# Minibinder variants against 2-C-methyl-D-erythritol 2,4-cyclodiphosphate synthase

The target is bacterial 2-C-methyl-D-erythritol 2,4-cyclodiphosphate synthase.

Target sequence: MAEQRIGLGFDVHPLAVEARPLFLGGARFDEVNGLAGHSDGDAVCHALADALLGAAGLGDVGELFPEDDPKTAGIPGLELLSRTVAKVRVKGLAPVSADVTIVAERPAISPRREEIRRHLAAALGVTAERVSVKATRPEGLGLSGDGAACIAIAVVSEP

Starting binder: HDTKEEKEKKKRLRAKAKAIIKVMKEKIEKLKSYRNNGEIIAGAIQRLKDLIAFYNQKIRENP

Predicted starting complex, target first:
Amino acid sequence: MAEQRIGLGFDVHPLAVEARPLFLGGARFDEVNGLAGHSDGDAVCHALADALLGAAGLGDVGELFPEDDPKTAGIPGLELLSRTVAKVRVKGLAPVSADVTIVAERPAISPRREEIRRHLAAALGVTAERVSVKATRPEGLGLSGDGAACIAIAVVSEP
Amino acid sequence: HDTKEEKEKKKRLRAKAKAIIKVMKEKIEKLKSYRNNGEIIAGAIQRLKDLIAFYNQKIRENP
């Protein structure tokens, strides 16, 4: 049996001060302002990339995509994730599954959950059934948005 | 002495931290359910426990 390795990723971004688009798991939301950050601020893709790197023993997202590197300024989260997967594959490993939970007051995640699942599965090179996307709101009713967090578990193994 | 605005910001911060902690506890329980309970799984659980402590401290600092 191929050895499976498990990694944990966590990312948190406040809302951006300036107007910018919101991306979560590659899905664009127009009803709220975007998250702050060097990249496009996609906390879902960042957390999942961090989980993959942890599972593969390859360090963390900050080492691969330094905040002061102009070559990665504004990089889309799905591209960051795809580059991370490529690095994992160079190590002789491949993604098996992912379990992602998004913590955000707004926007509502449920209507876009399947779109997010498909984007992440495509980036990982797995079927959508291997990816779980869940959402939790901080207070259940939502008084205001403070940004978003994501907690991700990733499983990798030898092919 | 907190203003109304400051009290509302702290309430939102505490609520967000509590939601994050809840998800981390759920991930710990999921990790425990794997039949392979090796050092890799134990390390991931310990990382989650450390993060929970960090967010509990954030809650305590913002009453």

All structures and binding effects described here are computed predictions, not measurements.

## p.Ala19Leu

Problem: With the starting binder as the template, what does p.Ala19Leu do in helix 1?

Solution: It is predicted to be damaging. Ala19 rests against target Pro138, and the variant cannot be placed reliably. Leucine may be too bulky here.

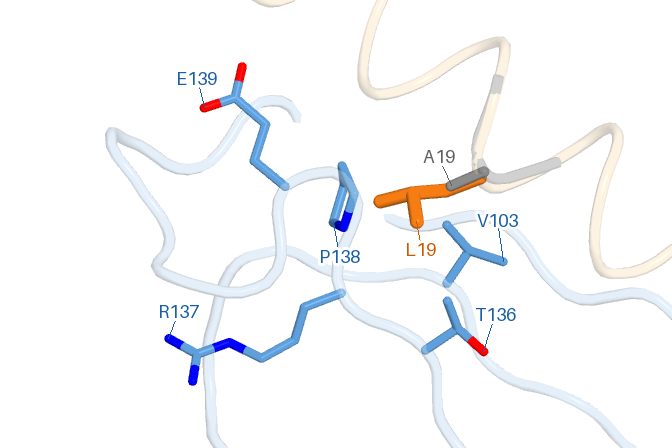
p.Ala19Leu overlaid on the template's pose near Pro138, with the old side chain gray, the new one orange and target residues blue. Each close-up shows one of several predicted models, with close polar atoms joined by dashes; the text follows the consensus of the predictions, so the two can differ.

## p.Ile41Tyr

Problem: How does p.Ile41Tyr fare in helix 2?

Solution: The modelled interaction gets much weaker. Ile41 touches target Ile6, whereas tyrosine leaves the binding position uncertain. A compact aliphatic side chain probably fits better.

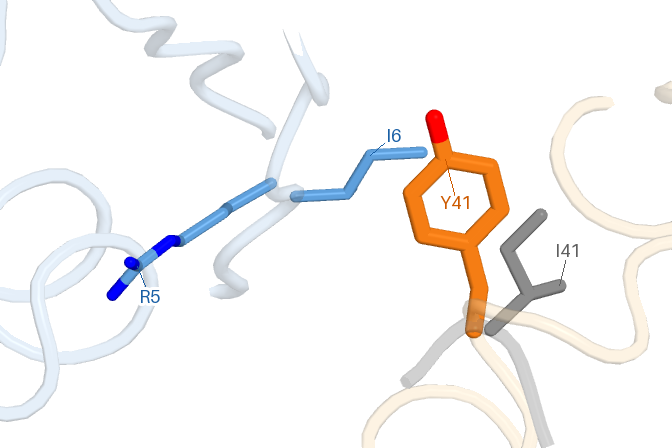
p.Ile41Tyr overlaid on the template's pose beside target Arg5 and Ile6.

## p.Ile20Trp

Problem: What follows from p.Ile20Trp in helix 1?

Solution: The variant is far less likely to bind, by the model. Ile20 nestles among target Phe10, Val103 and Ala149. No dependable complex emerges with tryptophan, which may overfill this hydrophobic patch.

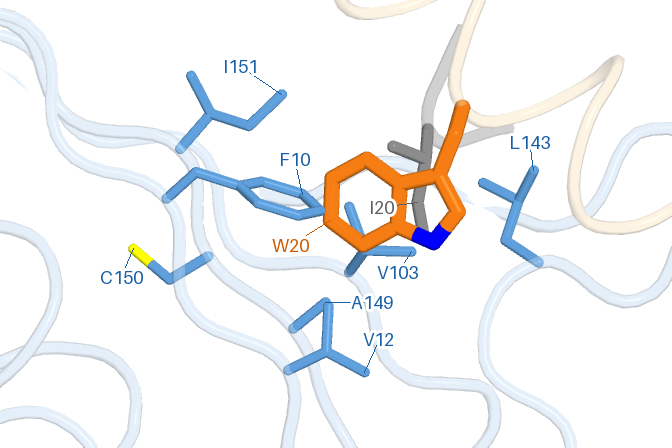
p.Ile20Trp with target Phe10, Val103 and Ala149.

## p.Arg47Gly and p.Leu48Lys

Problem: How do p.Arg47Gly and p.Leu48Lys act together in helix 2?

Solution: They are predicted to be severely damaging. Both original residues touch target Leu8, and Arg47 forms a salt bridge with target Asp50. The variant's placement is unresolved. Glycine could loosen the helix and lysine could bury a charge, but their effects are not separated.

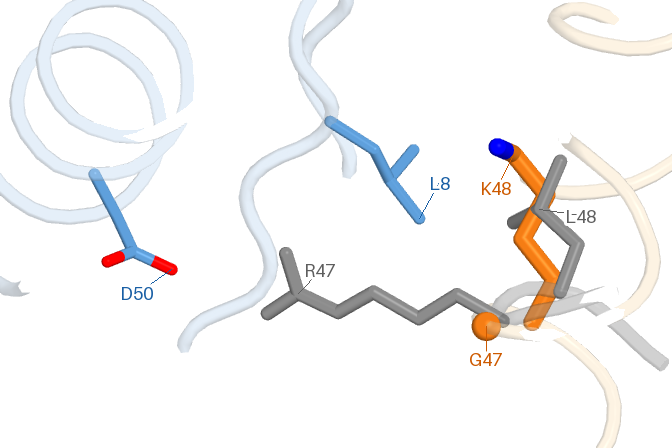
p.Arg47Gly and p.Leu48Lys overlaid on the template's pose near target Leu8 and Asp50.

## p.Lys27Val and p.Leu31Lys

Problem: What happens when helix 1 carries p.Lys27Val and p.Leu31Lys?

Solution: The modelled interaction weakens sharply. Lys27 pairs with target Asp99 and hydrogen-bonds to target Thr101, while Leu31 covers target Ile153. The variant has no convincing bound arrangement, perhaps from lost polar bonds, a charge on a hydrophobic surface, or both.

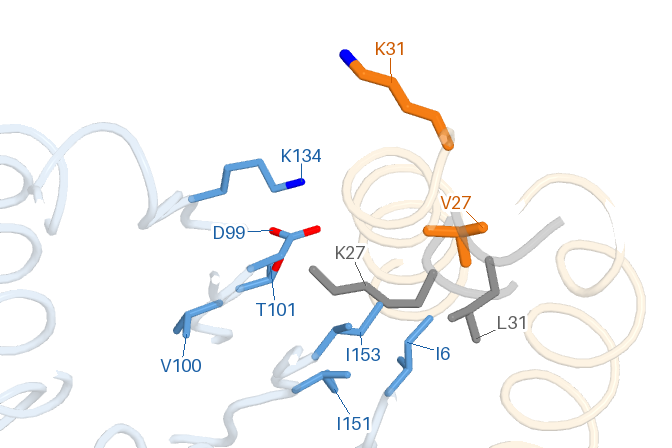
p.Lys27Val and p.Leu31Lys overlaid on the template's pose near target Asp99, Thr101 and Ile153.

## p.Tyr34His

Problem: What does p.Tyr34His do in the loop between the binder's helices?

Solution: By the model, binding becomes less likely. Tyr34 leans on target Ile6, and histidine's contacts cannot be assigned with confidence. Its smaller, more polar ring may cover isoleucine poorly.

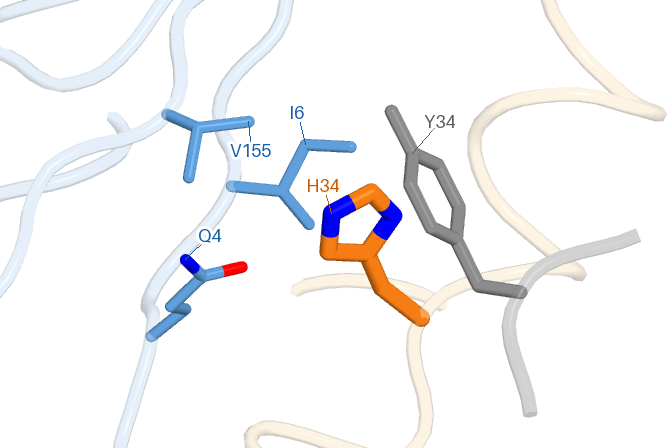
p.Tyr34His with target Gln4, Ile6 and Val155.

## p.Lys16Met

Problem: How does the template, still the starting binder, respond to p.Lys16Met in helix 1?

Solution: The modelled interaction gets much stronger. Lys16 touches target Pro138, and methionine also reaches target Val103, which binder Ile20 no longer contacts. A flexible, uncharged chain plausibly suits this nonpolar pair. The variant becomes the template.

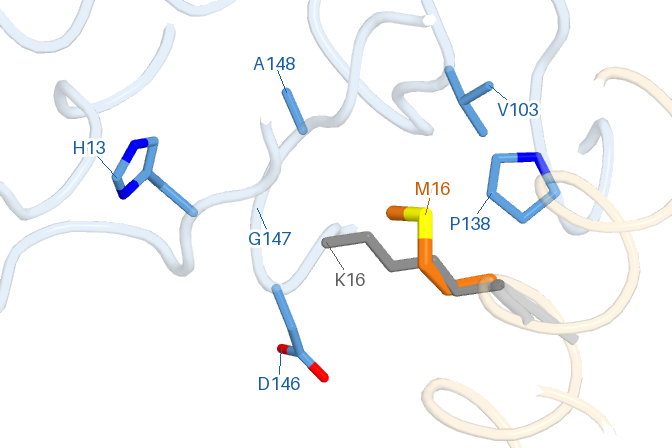
p.Lys16Met with target Val103 and Pro138.

## p.Tyr34Met and p.Ile40Gln

Problem: What comes of p.Tyr34Met in the loop with p.Ile40Gln in helix 2?

Solution: The pair is predicted to be advantageous. Met34 keeps tyrosine's contact with target Ile6 but loses one with target Val155. Where Ile40 only grazes target Ile6, Gln40 hydrogen-bonds to its backbone and lies against target Arg5. That bond may help, though neither mutation is tested alone. Both enter the template.

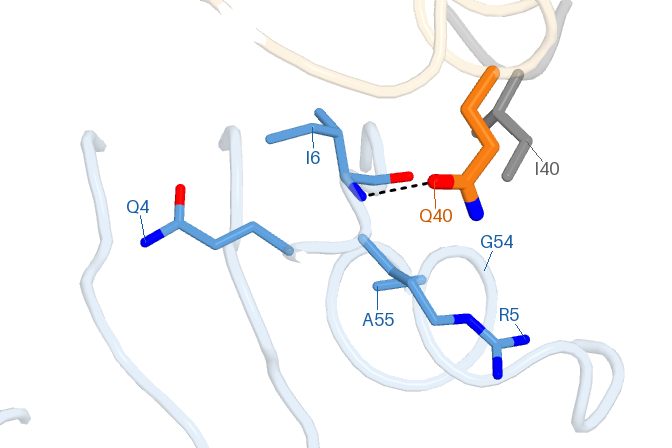
p.Ile40Gln with target Arg5 and Ile6.

## p.Lys30Leu and p.Ala44Asn

Problem: How do p.Lys30Leu in helix 1 and p.Ala44Asn in helix 2 fare?

Solution: They are predicted to be tolerated, with no clear gain. Leu30 touches target Asp99 and Ile153 but forfeits lysine's salt bridge to the aspartate. Ala44 scarcely reaches target Leu8, whereas Asn44 meets it and bonds to the backbone of target Ile6. Gain and loss may cancel, and the template stays.

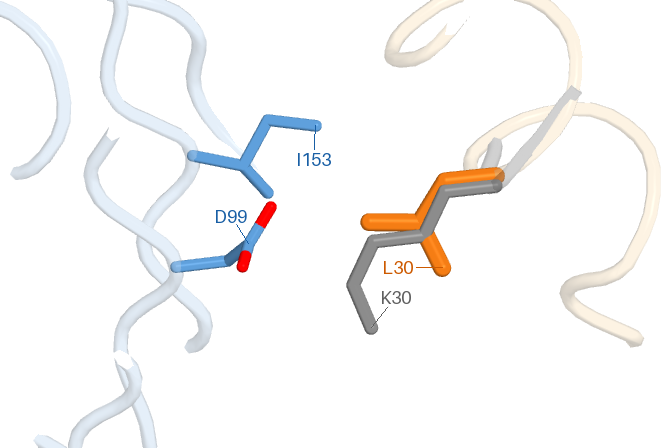
p.Lys30Leu with target Asp99 and Ile153.

## p.Arg12Tyr and p.Val23Asn

Problem: What is the effect of p.Arg12Tyr with p.Val23Asn in helix 1?

Solution: The modelled interaction gets weaker. Tyr12 gains contacts including target Pro138 and Glu139 but loses arginine's salt bridge to target Asp146. Asn23 trades valine's contact with target Ile151 for a hydrogen bond to target Thr136. Either loss might outweigh the additions.

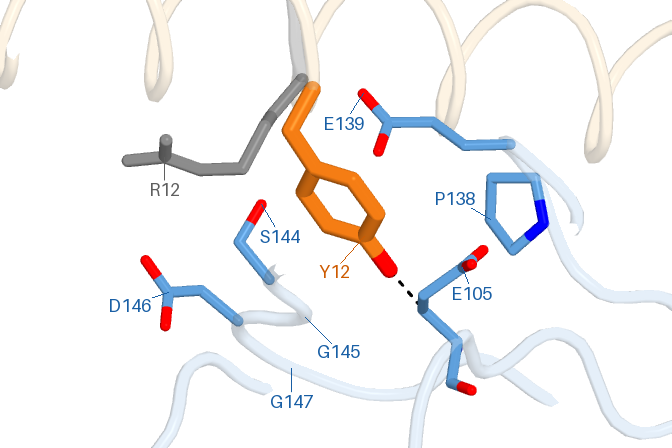
p.Arg12Tyr with target Pro138, Glu139 and Asp146.

## p.Leu48Tyr

Problem: What does p.Leu48Tyr change in helix 2?

Solution: The mutation is predicted to be damaging. Tyrosine retains leucine's contact with target Leu8, reaches target Ile151 and bonds to the backbone of target Gly9 and Ala152. Although binder Arg47 loses its packing against target Leu8, the contacts do not clearly explain the decline.

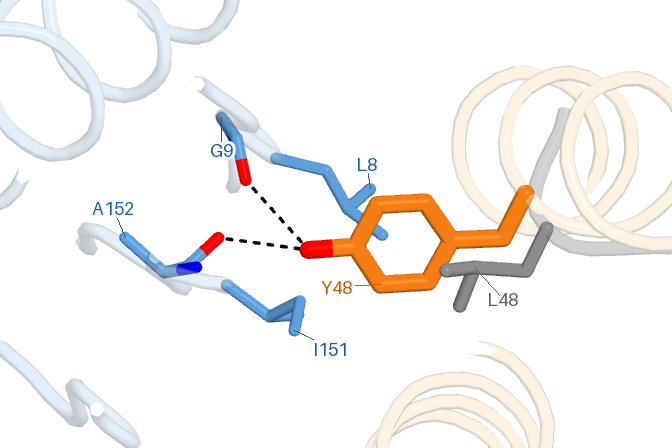
p.Leu48Tyr with target Leu8, Gly9, Ile151 and Ala152.

## p.Met34Phe

Problem: How does p.Met34Phe in the loop compare with the template?

Solution: The variant is about as likely to bind, by the model. Both side chains touch target Ile6, and phenylalanine adds target Val155. Either hydrophobic residue seems adequate, and Met34 stays.

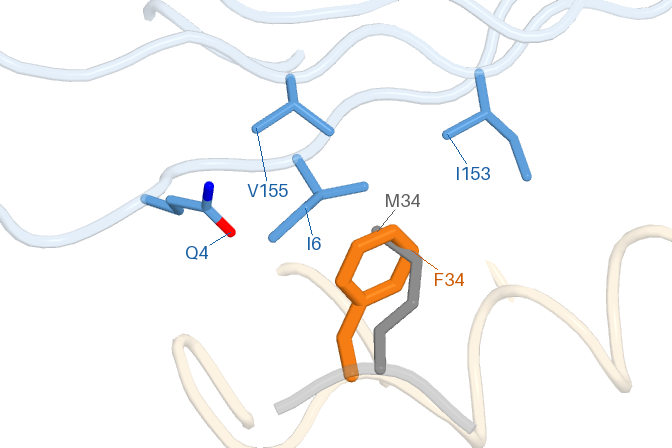
p.Met34Phe with target Ile6 and Val155.

## p.Lys27Tyr

Problem: What results from p.Lys27Tyr in helix 1?

Solution: The modelled interaction is essentially unchanged. Tyrosine replaces the salt bridge to target Asp99 with hydrogen bonding and still covers target Ile151 and Ile153. Removing a positive charge near target Lys134 may also compensate. The template keeps Lys27.

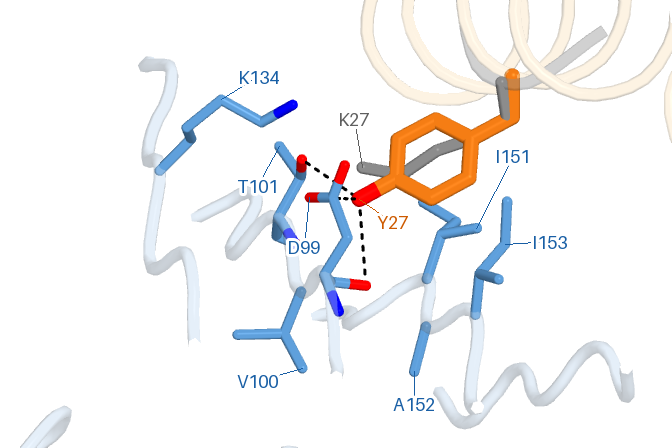
p.Lys27Tyr with target Asp99, Lys134, Ile151 and Ile153.

## p.Asn36Gly and p.Ala44Asn

Problem: What happens when p.Asn36Gly in the loop accompanies p.Ala44Asn in helix 2?

Solution: This variant is more likely to bind, by the model. Gly36 largely gives up asparagine's packing against target Gln4 and Ile6, while binder Asn37 gains contact with target Glu3 and a backbone-to-backbone hydrogen bond with target Gln4. Asn44 again bonds to the backbone of target Ile6. Glycine may let the loop settle, though its contribution is not isolated. Both mutations enter the template.

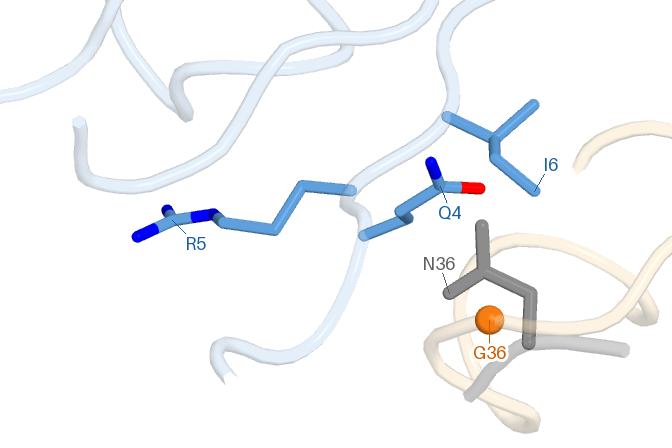
p.Asn36Gly with target Gln4, Arg5 and Ile6.

## p.Lys27Val and p.Asn44Tyr

Problem: What do p.Lys27Val in helix 1 and p.Asn44Tyr in helix 2 do together?

Solution: The combination is predicted to be damaging. Val27 still touches target Ile151 and Ile153 but loses lysine's bonds to target Asp99 and Thr101. Tyr44 keeps the backbone bond to target Ile6, while binder Asn37 lets go of target Glu3 and Gln4. Either set of losses could be responsible.

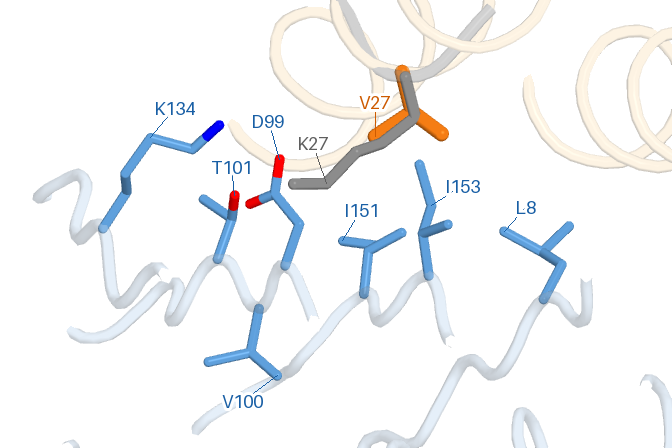
p.Lys27Val with target Asp99, Thr101, Ile151 and Ile153.

## p.Asp2Glu and p.Ile59Leu

Problem: How do p.Asp2Glu and p.Ile59Leu, near the binder's ends, fare?

Solution: They are predicted to be tolerated, with little effect. Neither position holds a steady target contact before or after, which probably explains why. Neither mutation is retained.

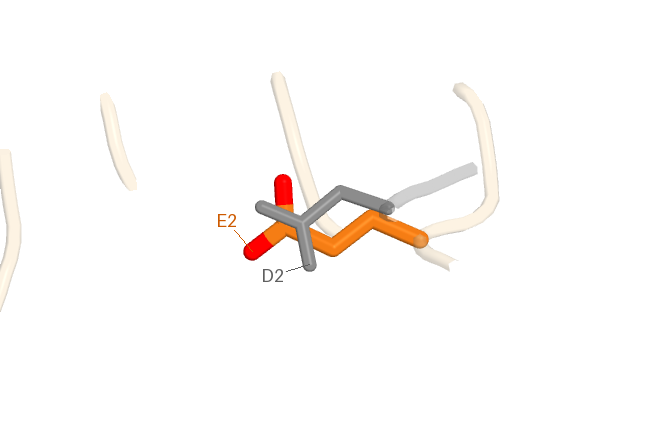
p.Asp2Glu, with no target residue near enough to draw.

## What the target wants from a binder

The best design carries p.Lys16Met, p.Tyr34Met, p.Asn36Gly, p.Ile40Gln and p.Ala44Asn, and its modelled interaction is much stronger than the starting binder's.

Final binder: HDTKEEKEKKKRLRAMAKAIIKVMKEKIEKLKSMRGNGEQIAGNIQRLKDLIAFYNQKIRENP

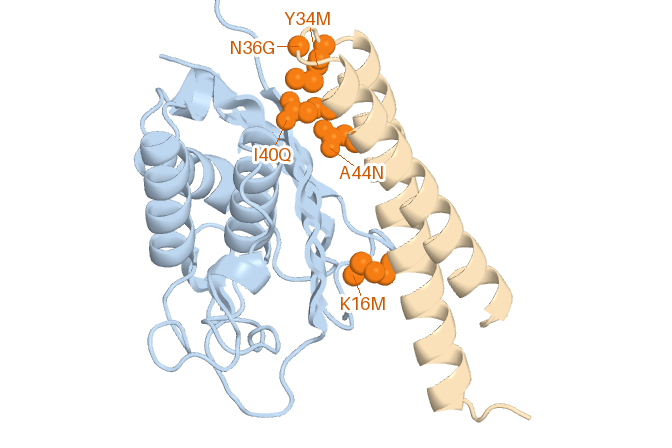
The final complex, with the target pale blue, the binder pale orange and mutated side chains as orange spheres.

The predictions favor hydrophobic cover for the target's strands. Binder Ile20, Met24, Leu51 and Tyr55 gather around target Phe10, while binder Val23, Leu31, Ile41 and Leu48 meet target Ile151, Ile153, Ile6 and Leu8, respectively. Methionine at binder position 16 gives the clearest single gain, position 19 prefers alanine to leucine, and position 34 accepts methionine or phenylalanine.

Around this core, the favored design has Gln40, Asn44 and a glycine-containing loop, with hydrogen bonds to the target's backbone at Gln4 and Ile6. It also keeps Arg12 beside target Asp146 and a long, hydrogen-bonding residue at position 27, where lysine and tyrosine do about equally well.

The predictions disfavor bulky aromatics at binder positions 20, 41 and 48, histidine at 34, and combinations that remove salt bridges while putting lysine in place of interface leucines.